# Side-chain swaps in a nanobody directed at a rhodanese-related sulfurtransferase

A surface built largely from loops is an awkward thing to bind, because its exposed polar groups are already well served by water, and a binder must replace the hydrogen bonds it displaces. The site studied here, on a rhodanese-related sulfurtransferase, posed this problem with loops, flanked by pieces of helix and strand, that mixed acidic and aliphatic side chains. All structures and outcomes described here were computed, and none was verified in the laboratory.

Target sequence: MKSVKEMVDEANAIVDHLPGAEALALHGREDVTFVDLRDIRELKREGRVPGAFHCPRGMLEFWLDPASPYANDVFQKGGTYVFFCAAGWRSALAARTAQEMGLEGVTHIEDGFAGWRDAGGAVETD

Starting nanobody: QVQLVETGGGLVQPGGSLRLSCTASGFSIRFRQLTWYRQAPGKQRELVAVIGSVTGRTNYTDSVRGRFTISRDNTKNMVYLQMNSLKPEDTAVYYCNVNNTDSWGQGTQVTVSS

Modelled complex:
């Protein structure tokens, strides 16, 4: 059985990625969309990146595909998409999938929301 | 029409250098990840080098790290692979690829032999 660690390592070898500290410089830019792949309970418990679009990992492919009944216009904006999850594993797999589906300008935060927070990134709570 | 054309291959002695080029037409490479793969006779196609779509960071398979350099020129719509210190084990057909799709060109043959 292929491990999730192997899958994440393989994904990171072929997708663009950056540490949370570098992602801070992208935050707030008009041509950049942050995409939070975490479950809603993680957002409620740990906070959000201000302005990030919430797309739970389980819905990503269906929101990406313009022919899907769940298609979301956010993925038609163009520009840069910065995917992230808690620690960078789900987002590595998601970035690989999105590239295969044809989404351009995809990168992901390799150390996730944890790395974002550790670098002093803005966090919004309820 | 979307097309990728690899050039720059040839016969070279061990220790020599080659520069491969990949010309893209029908689309812009600007926001796309670019990779070089290679396939030796009887072997599976393997990743050689990657350059990221957003950060421009590069990554290499261990056997070529320090010897090969991937680069891009978005204004010329071209991708390059500079290959130095070539070894017989580098002999293969080299392919460039965009966004790691299943769309492949004919490749360019690199042969490292005395």

Residues are numbered sequentially along each chain, not by an antibody convention. In the starting model, the binder's CDR1 made a main-chain hydrogen bond from Phe31 to target Gly105 and a salt bridge from Arg32 to target Glu104, while its Gln33 bonded to the target backbone from Ile14 to Asp16. CDR2 lay against target Asp16 and its surroundings, and binder Leu47 and Val50 covered target Ile14. Each step applied one or two swaps to the best design so far, always on the binder.

## Step 1: Val54Ile

Val54Ile was predicted to come out behind the starting design and was dropped. The CDR2 valine had rested against target Thr80, Gly105 and Thr107, with its backbone bonded to target Asp16. The variant could not be placed reliably, so the cause is uncertain, but this niche may have lacked room for even one more carbon.

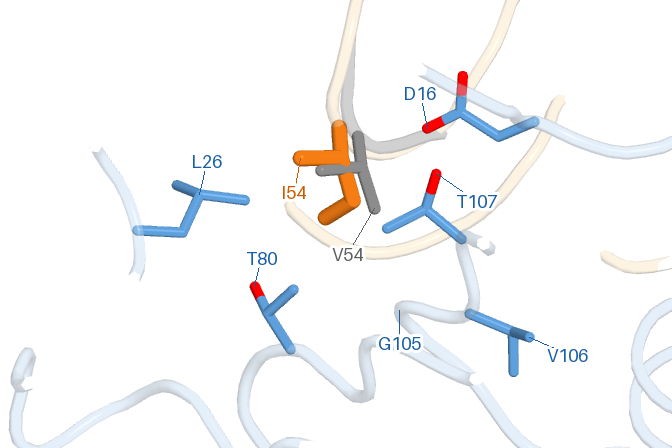
Val54Ile is shown with the old side chain in gray, the new one in orange and target residues, including Asp16, Thr80 and Thr107, in blue. Throughout, dashed lines are the polar contacts of just the one model drawn; a bond that most other predictions lack is treated as absent in the text.

## Step 2: Phe31His + Asn99Arg

The model suggested that Phe31His + Asn99Arg left affinity lower than before. Binder Phe31 had bonded to target Gly105 through its backbone, which histidine could in principle also do, while Asn99 in CDR3 had only grazed target Gln99 and Leu103. No dependable complex emerged, and the loss could not be assigned to either swap.

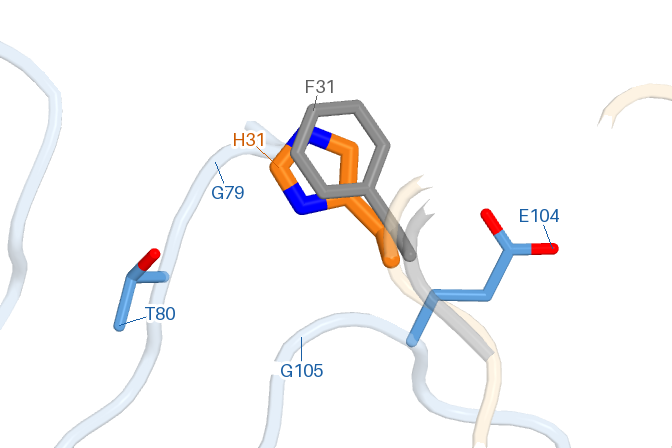
Phe31His is shown beside target Gly79, Thr80, Glu104 and Gly105.

## Step 3: Thr55Asn

Computation placed Thr55Asn below the starting design. Binder Thr55 had hydrogen-bonded to target Asp16 through both backbone and side chain and had leaned on target Leu18. Asparagine offers polar groups but lacks threonine's methyl, so it perhaps suited this mixed surface less well, although its own position remained unresolved.

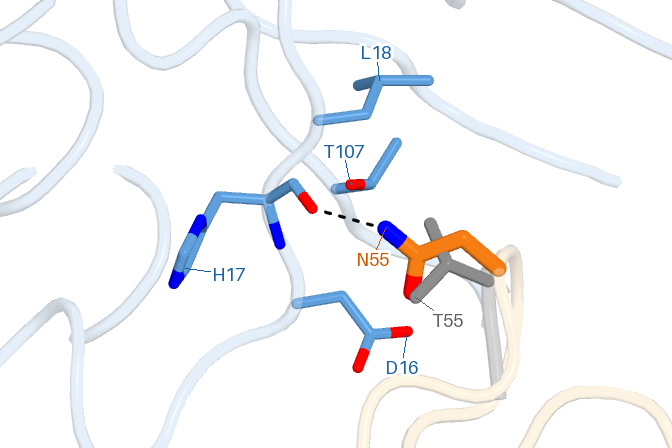
Thr55Asn is shown with target Asp16, His17, Leu18 and Thr107.

## Step 4: Val54His

For Val54His, the predicted effect on binding was unfavorable. A polar ring replaced the compact hydrocarbon that had fitted against target Thr80, Gly105 and Thr107. Excess size would account for both this result and that of isoleucine, but there was no trustworthy structure to confirm it.

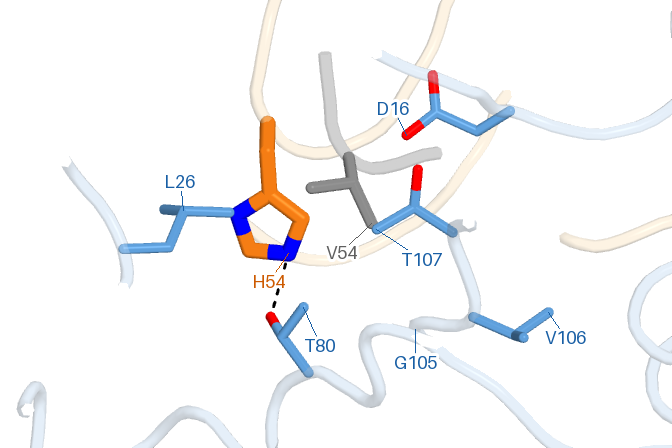
Val54His is shown among target Asp16, Thr80, Gly105 and Thr107.

## Step 5: Asn59His

If tested, Asn59His was expected to trail the starting design. Binder Asn59, in CDR2, had made only glancing contact with target Ala13. So slight a contact did not explain the loss, and the variant's binding geometry was uncertain.

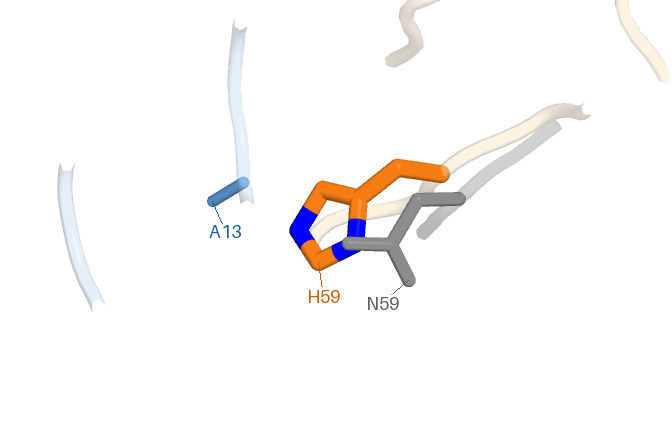
Asn59His is shown next to target Ala13.

## Step 6: Arg32His + Asn100Asp

Modelling indicated that Arg32His + Asn100Asp lowered affinity. Binder Arg32 had formed a salt bridge with target Glu104, which a shorter, mostly neutral histidine would struggle to keep. Binder Asn100 had brushed target Ile14 and Gln99, and aspartate added negative charge near an already acidic site. Either swap might have been responsible, and the pair yielded no reliable arrangement.

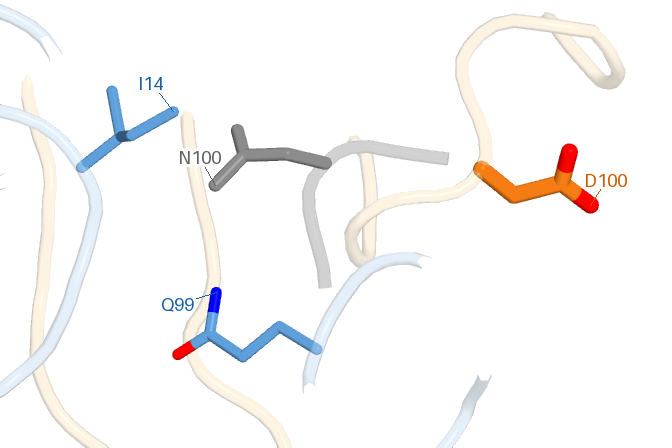
Asn100Asp is shown near target Ile14 and Gln99, with the variant laid onto the earlier design's pose.

## Step 7: Ser53Lys + Asn99Gly

Ser53Lys + Asn99Gly fell below the starting design in the predictions. The small hydroxyl of binder Ser53 had bonded to the backbone of target Val106, a geometry that lysine was unlikely to reproduce, while glycine might have loosened CDR3. With no secure placement of the variant, neither explanation could be checked.

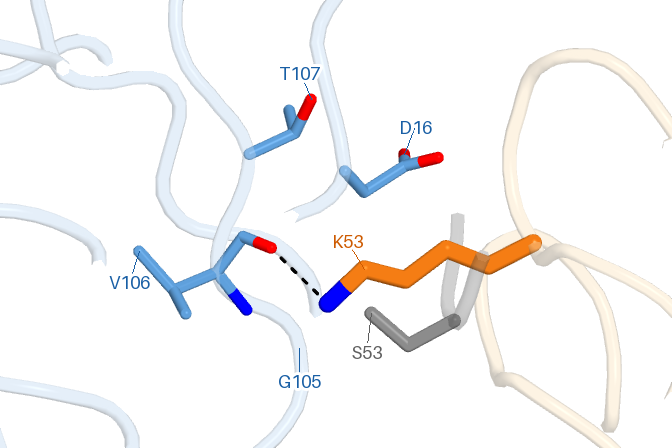
Ser53Lys is shown with target Asp16, Gly105, Val106 and Thr107.

## Step 8: Asn99Asp

Asn99Asp had an unfavorable computed effect on binding, so the starting nanobody remained the best design so far. The asparagine had lain at the edge of contact with target Gln99 and Leu103, and the aspartate could not be located with confidence. Since size hardly changed, the new charge or the loss of a hydrogen-bond donor was the likelier cause.

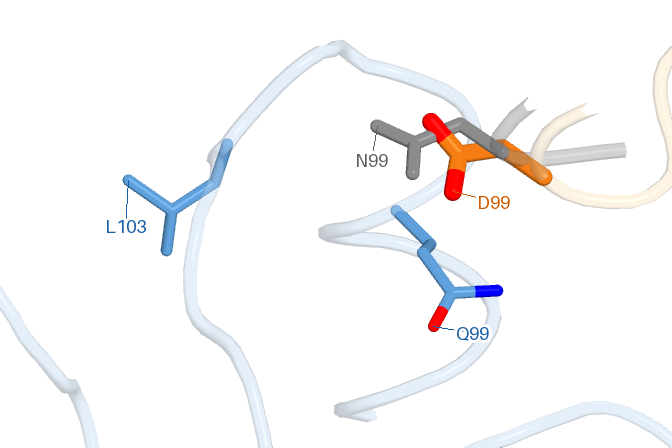
The binder's Asn99Asp swap is shown beside target Gln99 and Leu103.

## Step 9: Phe31Arg

Phe31Arg was predicted to come out far ahead of the starting design and was carried forward. Arginine kept the main-chain bond to target Gly105 and added a salt bridge with target Asp31, a hydrogen bond to target Thr80 and packing against target Gly79. Binder Val54 also gained contact with target Val106. The long, flexible side chain apparently delivered its charged, hydrogen-donating tip to polar partners that a phenyl ring could not use.

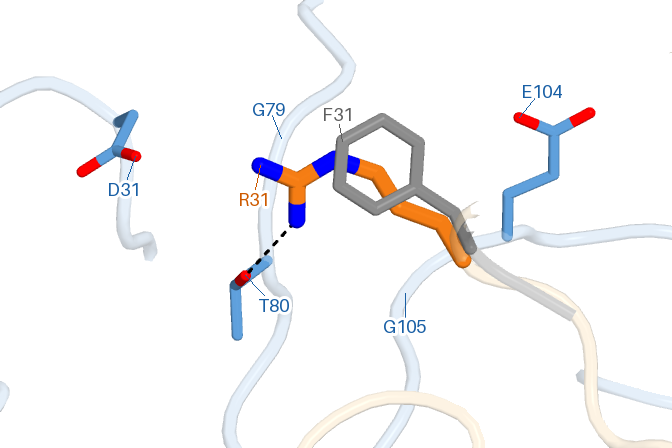
Phe31Arg is shown with target Asp31, Gly79, Thr80 and Gly105.

## Step 10: Arg31Ser

The model suggested that Arg31Ser left affinity far lower, and arginine was retained. Serine preserved the main-chain bond to target Gly105 but lost the contacts with target Asp31, Gly79 and Thr80. This supported the inference that the preceding gain came from the arginine side chain, and not merely from removing phenylalanine.

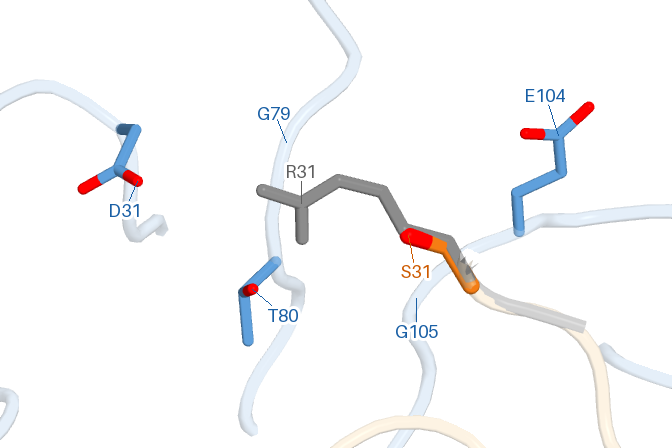
Arg31Ser is shown facing target Asp31, Gly79, Thr80 and Gly105.

## Step 11: Gly52Lys + Arg57Tyr

Computation placed Gly52Lys + Arg57Tyr far below the best design so far. Binder Arg57 had paired with target Glu22 in a salt bridge that tyrosine cannot form. Binder Gly52 had lain just within reach of target Asp16, where a lysine might have crowded the loop despite its complementary charge. The complex was too uncertain to interpret, and the two effects were not separated.

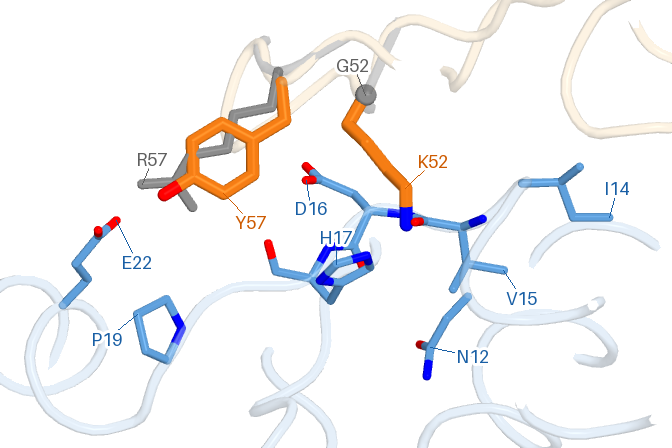
Gly52Lys + Arg57Tyr is shown near target Asp16, His17, Pro19 and Glu22, with the variant laid onto the earlier design's pose.

## Step 12: Gln33Asn

For Gln33Asn, the predicted effect on binding was favorable, and the swap was kept alongside Arg31. In the preceding design, binder Gln33 had bonded to the backbone of target Ile14 and to target Gln99, while lying against both and against target Val15. Asparagine retained only the bond to target Ile14 and the packing with target Gln99. The contacts therefore did not explain the gain, although the shorter amide may have been easier to hold in place.

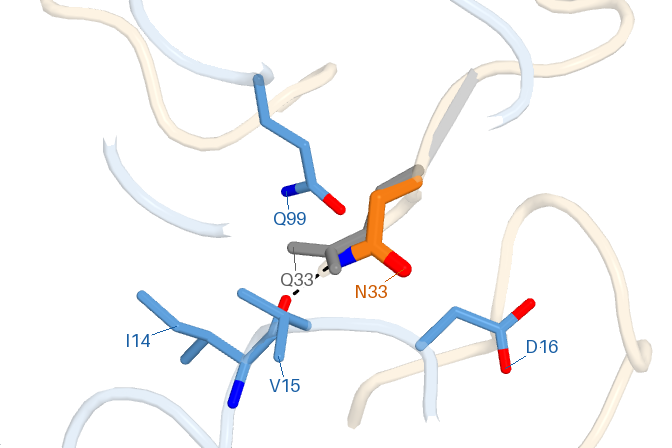
Gln33Asn is shown with target Ile14, Val15, Asp16 and Gln99.

## Step 13: Asn33Tyr

Asn33Tyr was expected to fall far behind the best design so far and was discarded. Tyrosine exchanged the backbone bond to target Ile14 for one to target Ala13 and spread across target Ile14, Val15, Asp16 and Gln99. Meanwhile, target Ile14 lost its packing with binder Leu47 and a backbone hydrogen bond from binder Asn100. The large ring seemed to have made its contacts at its neighbors' expense.

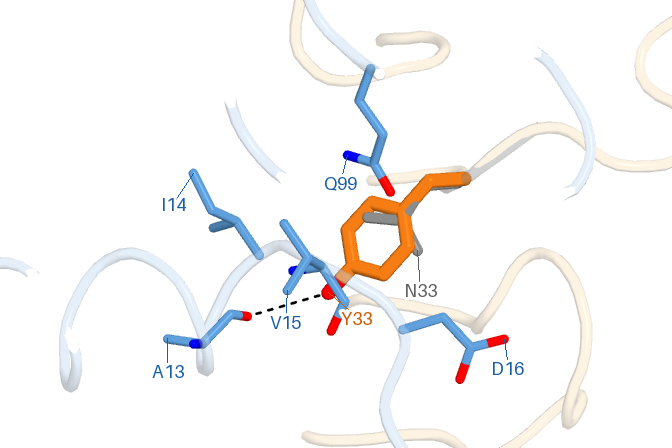
Asn33Tyr is shown against target Ala13 through Asp16 and Gln99.

## Step 14: Val54Tyr

According to the model, Val54Tyr greatly reduced affinity. By this stage binder Val54 nestled against target Thr80, Gly105, Val106 and Thr107, whereas the tyrosine variant found no convincing fit. Aliphatic, polar and aromatic replacements had all fared worse, and their shared feature, greater size, pointed to a tight space.

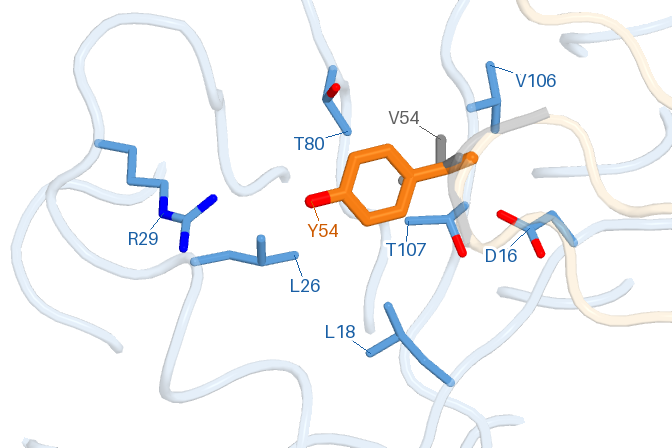
Val54Tyr is shown among target Asp16, Leu18, Leu26, Arg29, Thr80 and Thr107.

## Step 15: Arg30Ser + Asn99Gln

The predictions placed Arg30Ser + Asn99Gln above the best design so far, and both swaps were kept. Binder position 30 only skirted target Glu104, whether as arginine or serine. Binder Asn99 had by then come to rest against target Gln99 and bond to its backbone, and glutamine preserved this while also reaching the backbone of target Leu103. The longer amide offered a plausible explanation, but neither swap was examined alone.

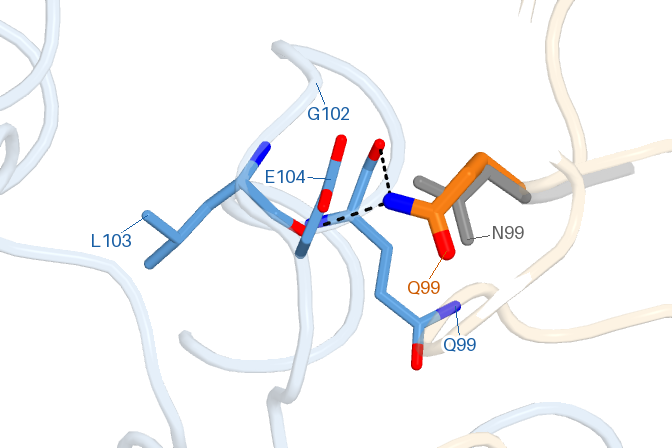
The binder's Asn99Gln swap is shown with target Gln99, Gly102, Leu103 and Glu104.

## Step 16: Asn33Tyr

In this new background, Asn33Tyr had an unfavorable predicted effect on binding, and asparagine stayed. Tyrosine lay against target Ile14 and Gln99 but gave up the hydrogen bond to the former's backbone. Binder Leu47 and Asn100 also lost hold of target Ile14, and a new bond from Asn100 to the backbone of target Gln99 apparently did not compensate.

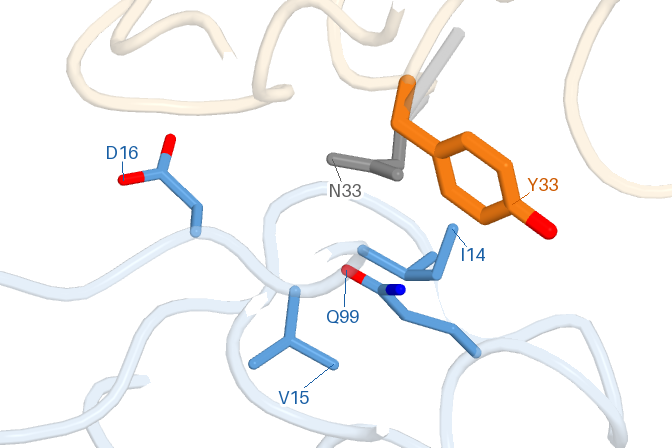
Asn33Tyr is shown beside target Ile14, Val15, Asp16 and Gln99.

## The resulting design: Arg30Ser + Phe31Arg + Gln33Asn + Asn99Gln

The best design overall came from step 15. It was predicted to bind far better than the starting nanobody, and its interface was modelled with confidence.

Final nanobody: QVQLVETGGGLVQPGGSLRLSCTASGFSISRRNLTWYRQAPGKQRELVAVIGSVTGRTNYTDSVRGRFTISRDNTKNMVYLQMNSLKPEDTAVYYCNVQNTDSWGQGTQVTVSS

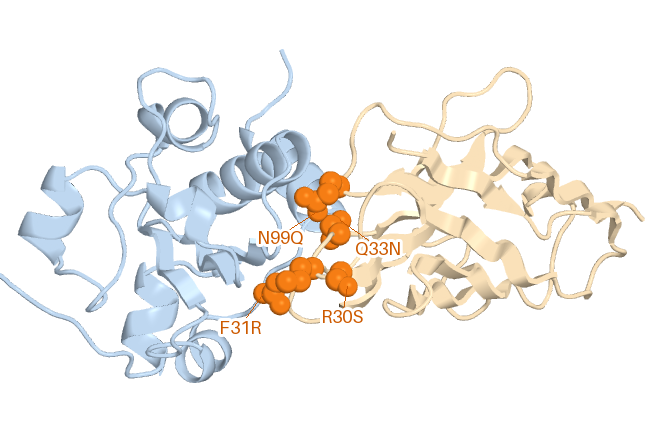
The whole final complex is shown with the target in pale blue, the binder in pale orange and the side chains that differ from the start as orange spheres.

## What the target wanted from a binder

The predictions favored hydrogen-bond donors of suitable length, many directed at the target's backbone. The clearest case was arginine at binder position 31, which in the final model bonded to target Thr80 and the backbones of target Gly79 and Gly105. Its earlier salt bridge with target Asp31 was absent there, making that pairing the less certain part of its role. A short amide was preferred at binder position 33, facing the backbone of target Ile14. Glutamine at binder position 99, which reached the backbones of target Gln99 and Leu103, was favored in combination with Ser30.

Around these, the favored binder kept Arg32 and Arg57 opposite target Glu104 and Glu22, and the compact run of Ser53, Val54 and Thr55 along target Asp16. Its Leu47, Val50 and Asn100 enclosed target Ile14, and its Asn59 bonded to the backbone of target Ala13.

The predictions argued against enlarging binder Val54, and against tyrosine at 33, serine at 31, asparagine at 55, histidine at 59 or aspartate at 99. Replacing binder Arg32, Gly52, Ser53, Arg57 or Asn100 was also disfavored, though only in paired swaps. Overall, they favored small side chains at the close-fitting center of the interface and long, positively charged donors where polar partners lay farther out.